# Side-chain changes in a nanobody modelled against a Leptospira DUF4325 protein

The surface this nanobody covers is largely helical, with a stretch of strand alongside, and mixes hydrophobic side chains with lysine, glutamine and serine. It belongs to a DUF4325 domain-containing protein from Leptospira. None of these binders has been made or assayed, so every structure and binding effect is a prediction.

Target sequence: MVLKLLDYVSNGSSAMEGNEIFEILLNLLETNENISISFKGLGAVSSSFVNSAFIRLLDKYSFNEIQKRIKFIDTLKIHNNLIKQRFQFETSTRLTNTKV

Starting nanobody: QVQLVESGGGLVQPGGSLRLSCAASGFLLSDNNTYWVRQAPGKGPEWLSHMNADGSTIKYTDSVKGRFTISRDNAKNTLYLQMNSLKPDDTAVYYCVAFYFDYTVRLYWGQGTQVTVSS

Modelled complex:
């Protein structure tokens, strides 16, 4: 299953657009084993978009589930850097702060 | 290809010390968050320490704080865990873990090294 972000957002600049993507992803993950998220045609996106759309998935799914079920495709280096920065910060914070 | 290889485990007396090493290949430790994790028999994984990519943030869990020290040698692309004042409760398999991104967000795990603290 491929989710083309430009089918739903103008430019990935806001938390509002991110919230819309998040709700779509929740529905798709209920019916699909794997989702590929396509950044084709997007320029720079905001951290608030990435947080609202993708980081928020950590509230519902384990990191292992996201690793197995979600791919980010058709990305520019700026997309990859932002996705990496946001996920590794949140993953480190959540894993070490949960203190088992 | 990405690889993490731990070494330096073994059998040690209570109160002893060990230094674990983790050699990374296929990526730079200085570009990624890295972690030491242990798993004792019958227990879930315990996340002991992490260091962020630029080395500016270092964290420890309370059970090892003051006894264990994470460090990194960027020239050798190697992560270390200095373990002092070892206790029988420190007996576990110790893993080096790194964040990695290649189309997926990923935590990459080494094979682990056994540490046994016993009199």
């Amino acid at each position: 299953m491929v989710l083309k972000l430009l089918d739903y957002v103008s430019n990935g600049s806001s938390a509002m657009e991110g919230n819309e993507i998040f709700e779509i992803l929740l529905n798709l993950l209920e019916t699909n084993e794997n989702i590929s998220i396509s950044f084709k045609g997007l320029g720079a996106v905001s951290s608030s978009f990435v947080n609202s759309a993708f980081i928020r998935l950590l509230d519902k799914y384990s990191f292992n589930e996201i690793q197995k079920r979600i791919k980010f495709i058709d990305t520019l280096k700026i997309h990859n850097n932002l996705i990496k920065q946001r996920f590794q910060f949140e993953t480190s914070t959540r894993l070490t702060n949960t203190k088992v | 290809q990405v690889q993490l290889v731990e070494s330096g485990g073994g059998l040690v007396q209570p109160g002893g010390s060990l230094r674990l090493s983790c050699a990374a290949s296929g990526f730079l430790l200085s570009d990624n968050n890295t972690y030491w994790v242990r798993q004792a028999p019958g227990k879930g994984p315990e996340w002991l320490s992490h260091m962020n990519a630029d080395g500016s943030t270092i964290k420890y869990t309370d059970s090892v704080k003051g006894r264990f020290t994470i460090s990194r040698d960027n020239a050798k692309n190697t992560l270390y865990l200095q373990m002092n004042s070892l206790k029988p409760d420190d007996t576990a398999v110790y893993y080096c873990v790194a964040f990695y991104f290649d189309y997926t967000v990923r935590l990459y795990w080494g094979q682990g090294t056994q540490v046994t603290v016993s009199s």

Residues are numbered sequentially along each chain, without an antibody numbering scheme. At the outset, the binder's CDR3 lies across target F63, Q67, K71, F72 and the helix running from N80 to Q88, while CDR1 forms hydrogen bonds with target K84, Q88 and S92. Each design makes one change to the binder and is compared with the best design so far.

## 1. V105->F

V105->F is predicted to weaken binding sharply. In CDR3, V105 rests against target F63 and F87, whereas the phenylalanine variant cannot be placed on the target with confidence. The ring is also hydrophobic, but may be too bulky for this space.

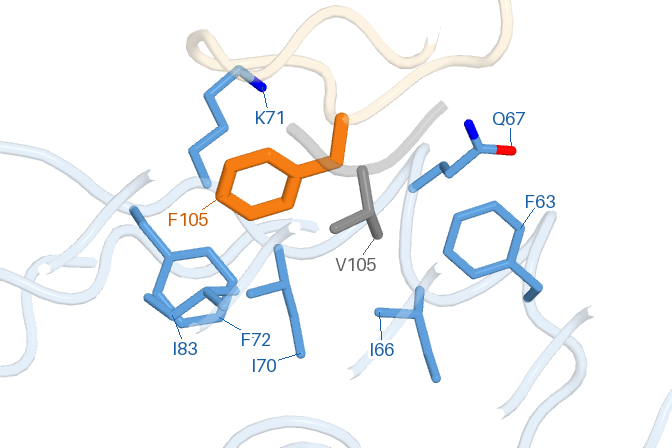
V105->F near target F63, F72 and I83, with the old side chain in gray, the new one in orange and target residues in blue. Here and below, any dashes link polar atoms that lie close in one sampled model; the text counts only contacts that most of the models share.

## 2. F101->D

A large loss of binding is predicted for F101->D. This CDR3 ring lies among target F72, N80, I83 and K84, and no reliable bound arrangement emerges without it. Aspartate probably brings a charge into a site that needs nonpolar cover, even with a lysine nearby.

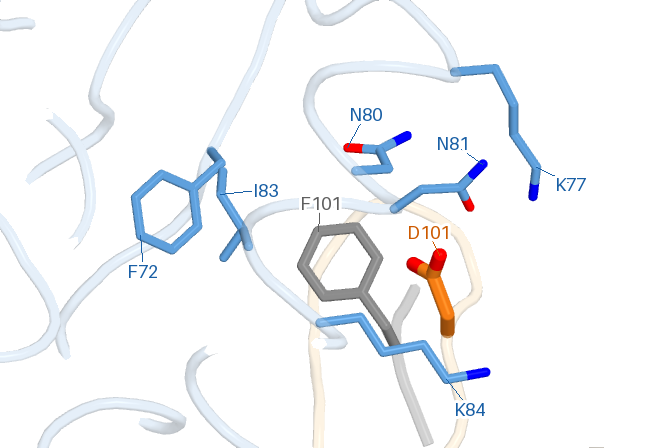
F101->D beside target F72, N80, I83 and K84.

## 3. D31->S

D31->S is expected to leave binding essentially unchanged. This CDR1 residue hydrogen-bonds to target K84 through its backbone, and serine does the same, which suggests that the negative charge contributes little. The starting nanobody remains the best design so far.

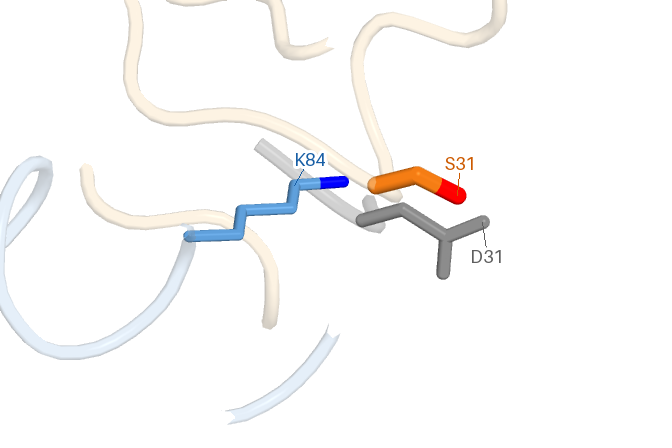
D31->S next to target K84.

## 4. R106->W

Changing R106->W is expected to hurt badly. The CDR3 arginine lies against target Q67, but with tryptophan the binder's placement becomes uncertain. A rigid indole may be unable to follow this polar surface as a long, flexible side chain can.

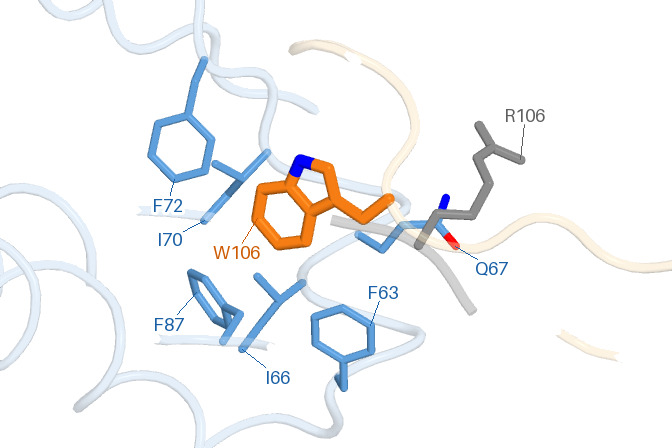
R106->W near target F63, I66 and Q67.

## 5. F99->S

With F99->S, predicted binding is much weaker. The ring of F99, in CDR3, touches target F63, K84, F87 and Q88, and the serine variant yields no dependable complex. So small a polar group would probably leave a hollow in the middle of the interface.

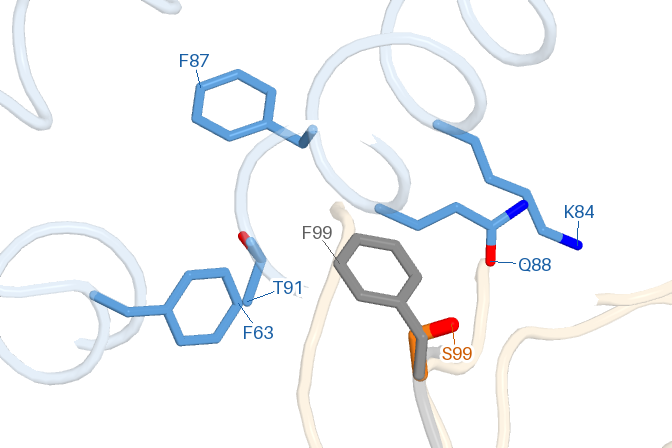
F99->S, laid onto the earlier design's pose, with target F63, K84, F87 and Q88.

## 6. F99->L

F99->L is also expected to hurt severely. Leucine keeps the position hydrophobic, yet the arrangement against target F63, K84, F87 and Q88 is no longer confidently modelled. The site seems to need the breadth or flatness of a ring as well as nonpolar character.

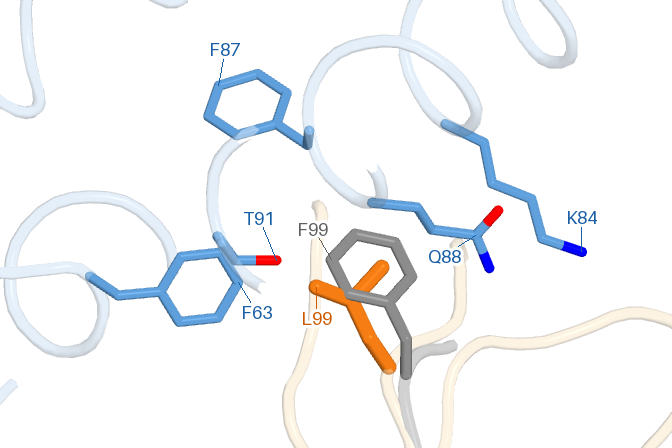
F99->L among target F63, K84, F87 and Q88.

## 7. N32->W

N32->W is predicted to weaken binding greatly. The CDR1 asparagine hydrogen-bonds to target K84, and the tryptophan variant has no trustworthy bound position. It gives up a compact amide for a large ring that may disturb the loop.

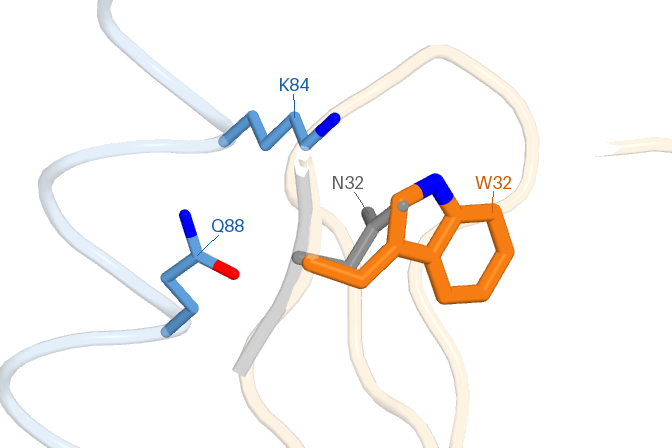
N32->W, laid onto the earlier design's pose, near target K84 and Q88.

## 8. L107->A

L107->A carries a heavy predicted cost in binding. This CDR3 leucine leans on target F63 and makes a backbone hydrogen bond to Q67. Alanine could in principle keep that bond, so the failure to obtain a convincing complex points to the lost hydrophobic side chain.

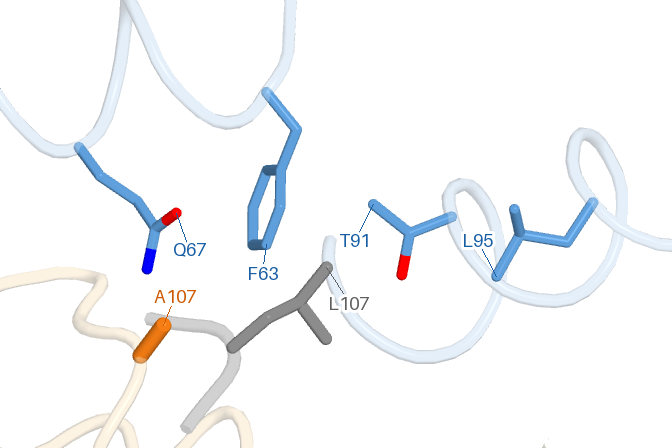
L107->A beside target F63, Q67 and L95.

## 9. V105->G

V105->G is expected to hurt substantially, and the variant cannot be reliably positioned. Glycine removes the side chain that meets target F63 and F87 and may loosen CDR3. With both a larger and a smaller residue faring poorly, this site appears to require a close fit.

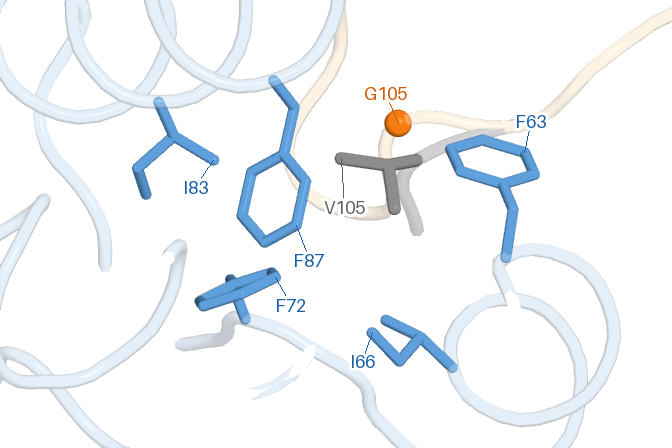
V105->G, laid onto the earlier design's pose, with target F63, I83 and F87.

## 10. T104->V

T104->V is predicted to strengthen binding. In CDR3, threonine touches target K71, while valine keeps that contact and adds Q67. Exchanging a hydroxyl for a methyl preserves the branched shape and probably suits the hydrocarbon portions of these target side chains. The change is kept, making this the best design so far.

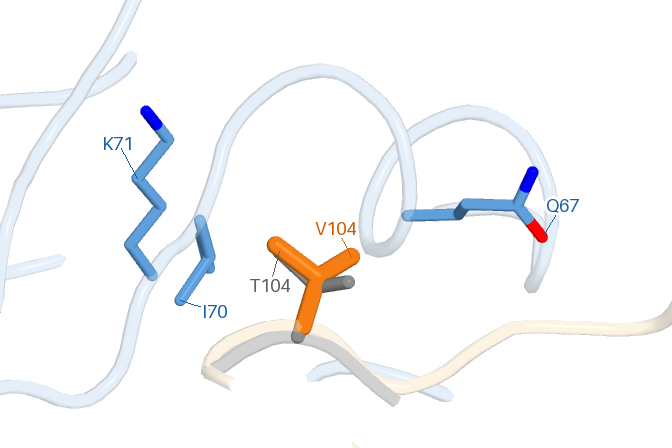
T104->V against target Q67 and K71.

## 11. N33->H

Little difference in binding is predicted for N33->H. Like asparagine, histidine at this CDR1 position lies against target Q88, bonds to it through the backbone and hydrogen-bonds to S92. Its ring can both donate and accept hydrogen bonds, which plausibly makes it an adequate substitute. N33 is retained.

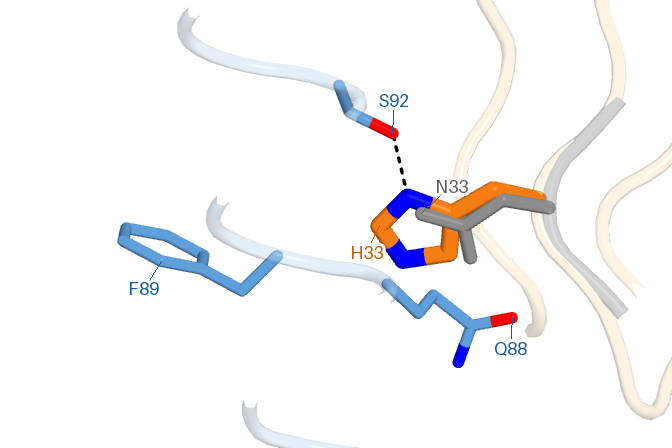
N33->H near target Q88, F89 and S92.

## 12. F99->D

F99->D is predicted to weaken binding drastically. No credible complex remains once the ring covering target F63, K84, F87 and Q88 is replaced by a carboxylate. Burying a charge is likely to be costly, but the serine and leucine results suggest that losing the ring is enough.

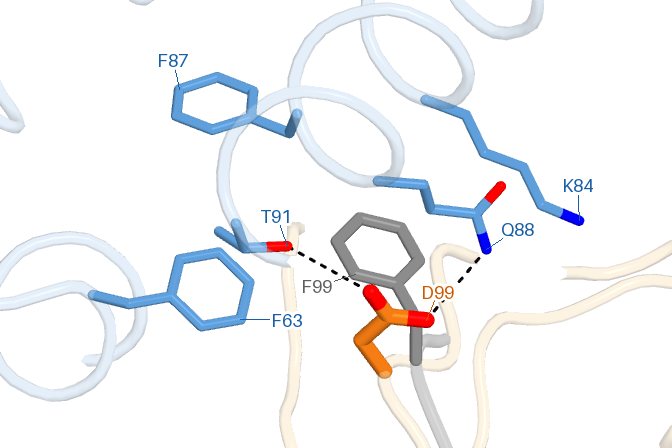
F99->D among target F63, K84, F87 and Q88.

## 13. D31->L

D31->L is expected neither to help nor to hurt appreciably. The backbone hydrogen bond to target K84 persists, and a new contact between binder framework residue W47 and target T96 brings no clear benefit. Acidic, polar and hydrophobic side chains all seem acceptable here, and D31 stays.

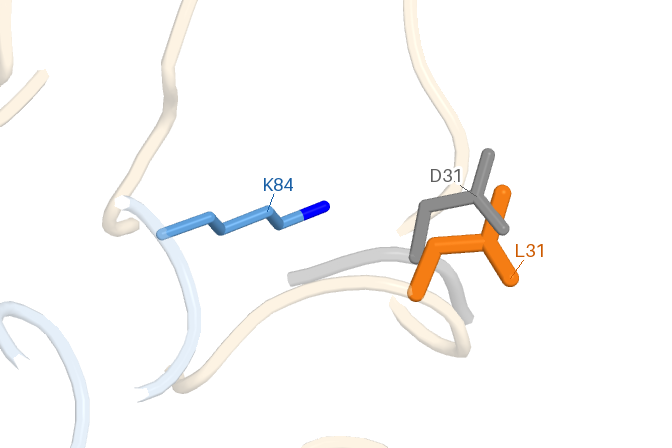
D31->L next to target K84.

## 14. N32->D

For N32->D, the prediction is much weaker binding. The hydrogen bond to target K84 becomes a salt bridge, which looks favorable, so the contacts do not explain the result. Since tryptophan also fares poorly, the neutral amide may have a particular role in holding the shape of CDR1.

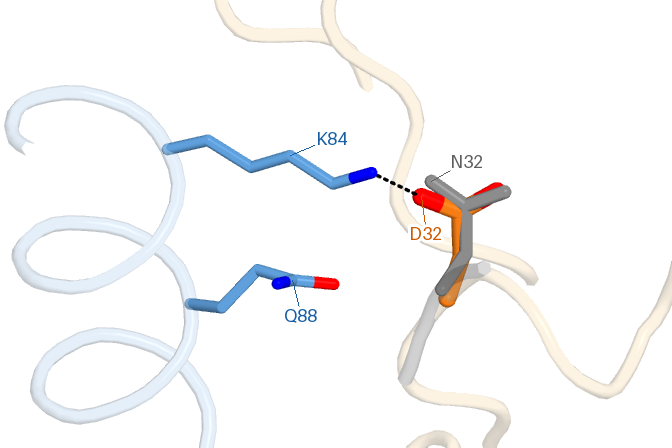
N32->D beside target K84 and Q88.

## 15. Y103->D

Y103->D is expected to help. Before and after, this CDR3 residue forms a backbone-to-backbone hydrogen bond with target F72, so the contacts leave the gain unexplained. Attraction to nearby target K71 is conceivable, although no salt bridge appears. D103 joins V104 in the best design so far.

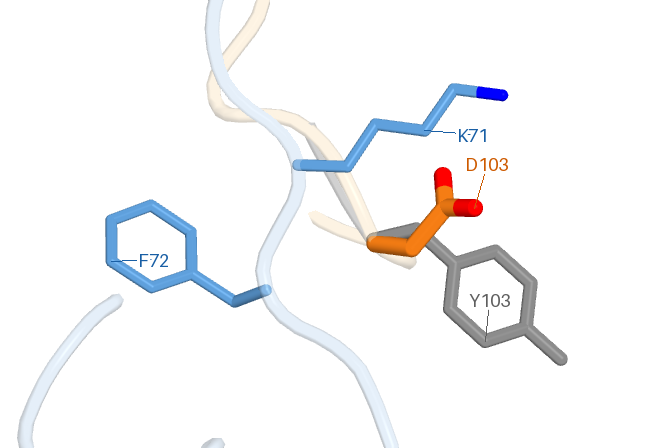
Y103->D alongside target K71 and F72.

## 16. Y35->W

Stronger binding is predicted for Y35->W. The CDR1 tyrosine touches and hydrogen-bonds to target S92, whereas tryptophan lies against T91 and L95, probably covering this nonpolar part of the helix better.

Neighboring contacts shift too. The backbone of binder D31 gains a hydrogen bond to target Q88, and binder N33 gains bonds to target T91 and the Q88 backbone, while binder F99 loses touch with target F63. These adjustments may share in the benefit. W35 is carried forward with D103 and V104.

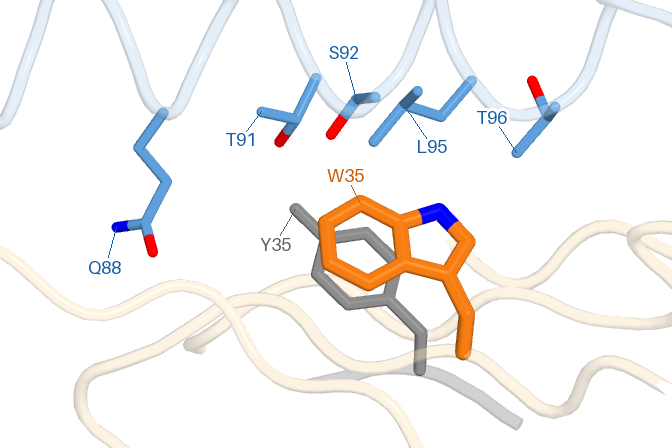
Y35->W with target T91, S92 and L95.

## 17. V105->L

V105->L is expected to hurt considerably. In the best design so far, V105 touches only target F87. Leucine reaches F63 and F72 as well, and binder F99 regains target F63, so the contacts alone would suggest an improvement. Taken with phenylalanine and glycine, the result implies that valine's compact, branched shape matters more than additional contact.

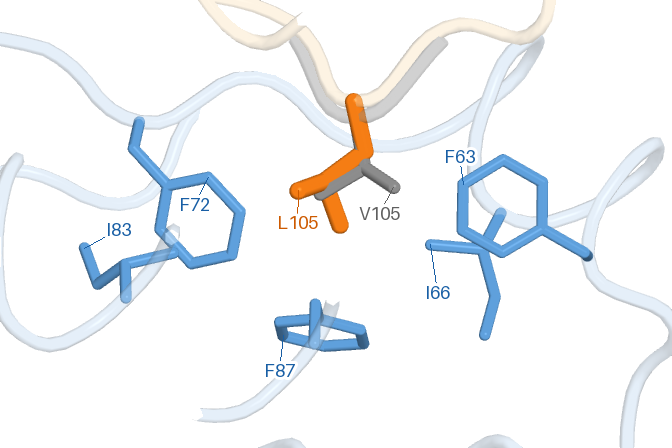
V105->L among target F63, F72 and F87.

## 18. L107->P

L107->P is predicted to weaken binding markedly. By now the leucine touches target F63 and L95 and retains its backbone bond to Q67, but the proline variant has no well-defined place on the target. As with alanine, hydrophobic reach is lost, and proline also restricts the backbone and removes its amide hydrogen.

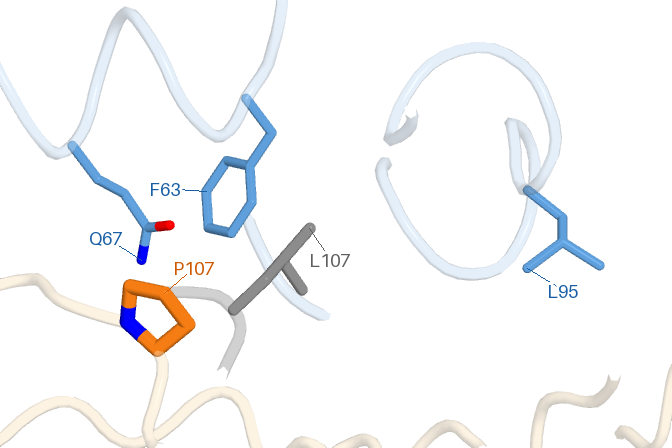
L107->P near target F63, Q67 and L95.

## What the predictions favor

The best design overall is design 16, which combines T104->V, Y103->D and Y35->W. It is predicted to bind far more strongly than the starting nanobody, with a confidently modelled interface.

Final nanobody: QVQLVESGGGLVQPGGSLRLSCAASGFLLSDNNTWWVRQAPGKGPEWLSHMNADGSTIKYTDSVKGRFTISRDNAKNTLYLQMNSLKPDDTAVYYCVAFYFDDVVRLYWGQGTQVTVSS

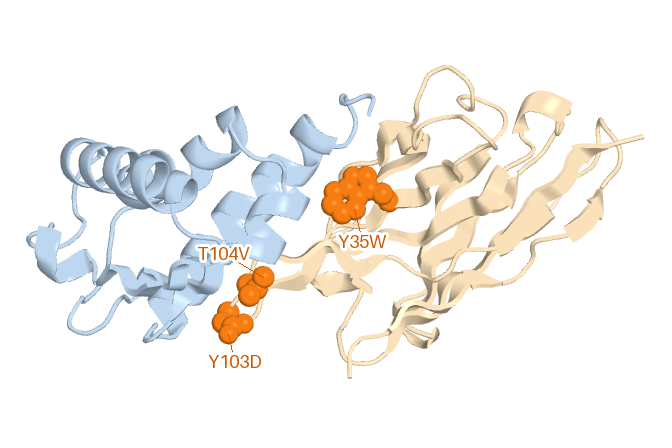
The whole final complex, with the target in pale blue, the binder in pale orange and the side chains that differ from the start as orange spheres.

The predictions favor a closely fitted hydrophobic core supplied by CDR3. Binder F99 provides a ring against target K84, F87, Q88 and T91, and F101 provides another among target F72, N80, I83 and K84. Position 105 prefers valine beside target F87, and position 107 prefers leucine against target F63 and L95.

Around that core, the modelled interface benefits from valine at 104 against target Q67 and K71, tryptophan at 35 against target T91 and L95, and aspartate at 103, whose backbone pairs with target F72. Asparagine is favored at 32 for target K84, and arginine over tryptophan at 106 for target Q67. Position 33 accepts asparagine or histidine, and position 31, which binds through its backbone, tolerates quite different side chains.

The changes to avoid, on these predictions, are replacing either core phenylalanine with a smaller or charged residue, resizing V105, shortening L107, and putting tryptophan at 32 or 106. Extra contacts are no guarantee of better predicted binding: both the salt bridge offered by D32 and the wider reach of L105 accompany large losses.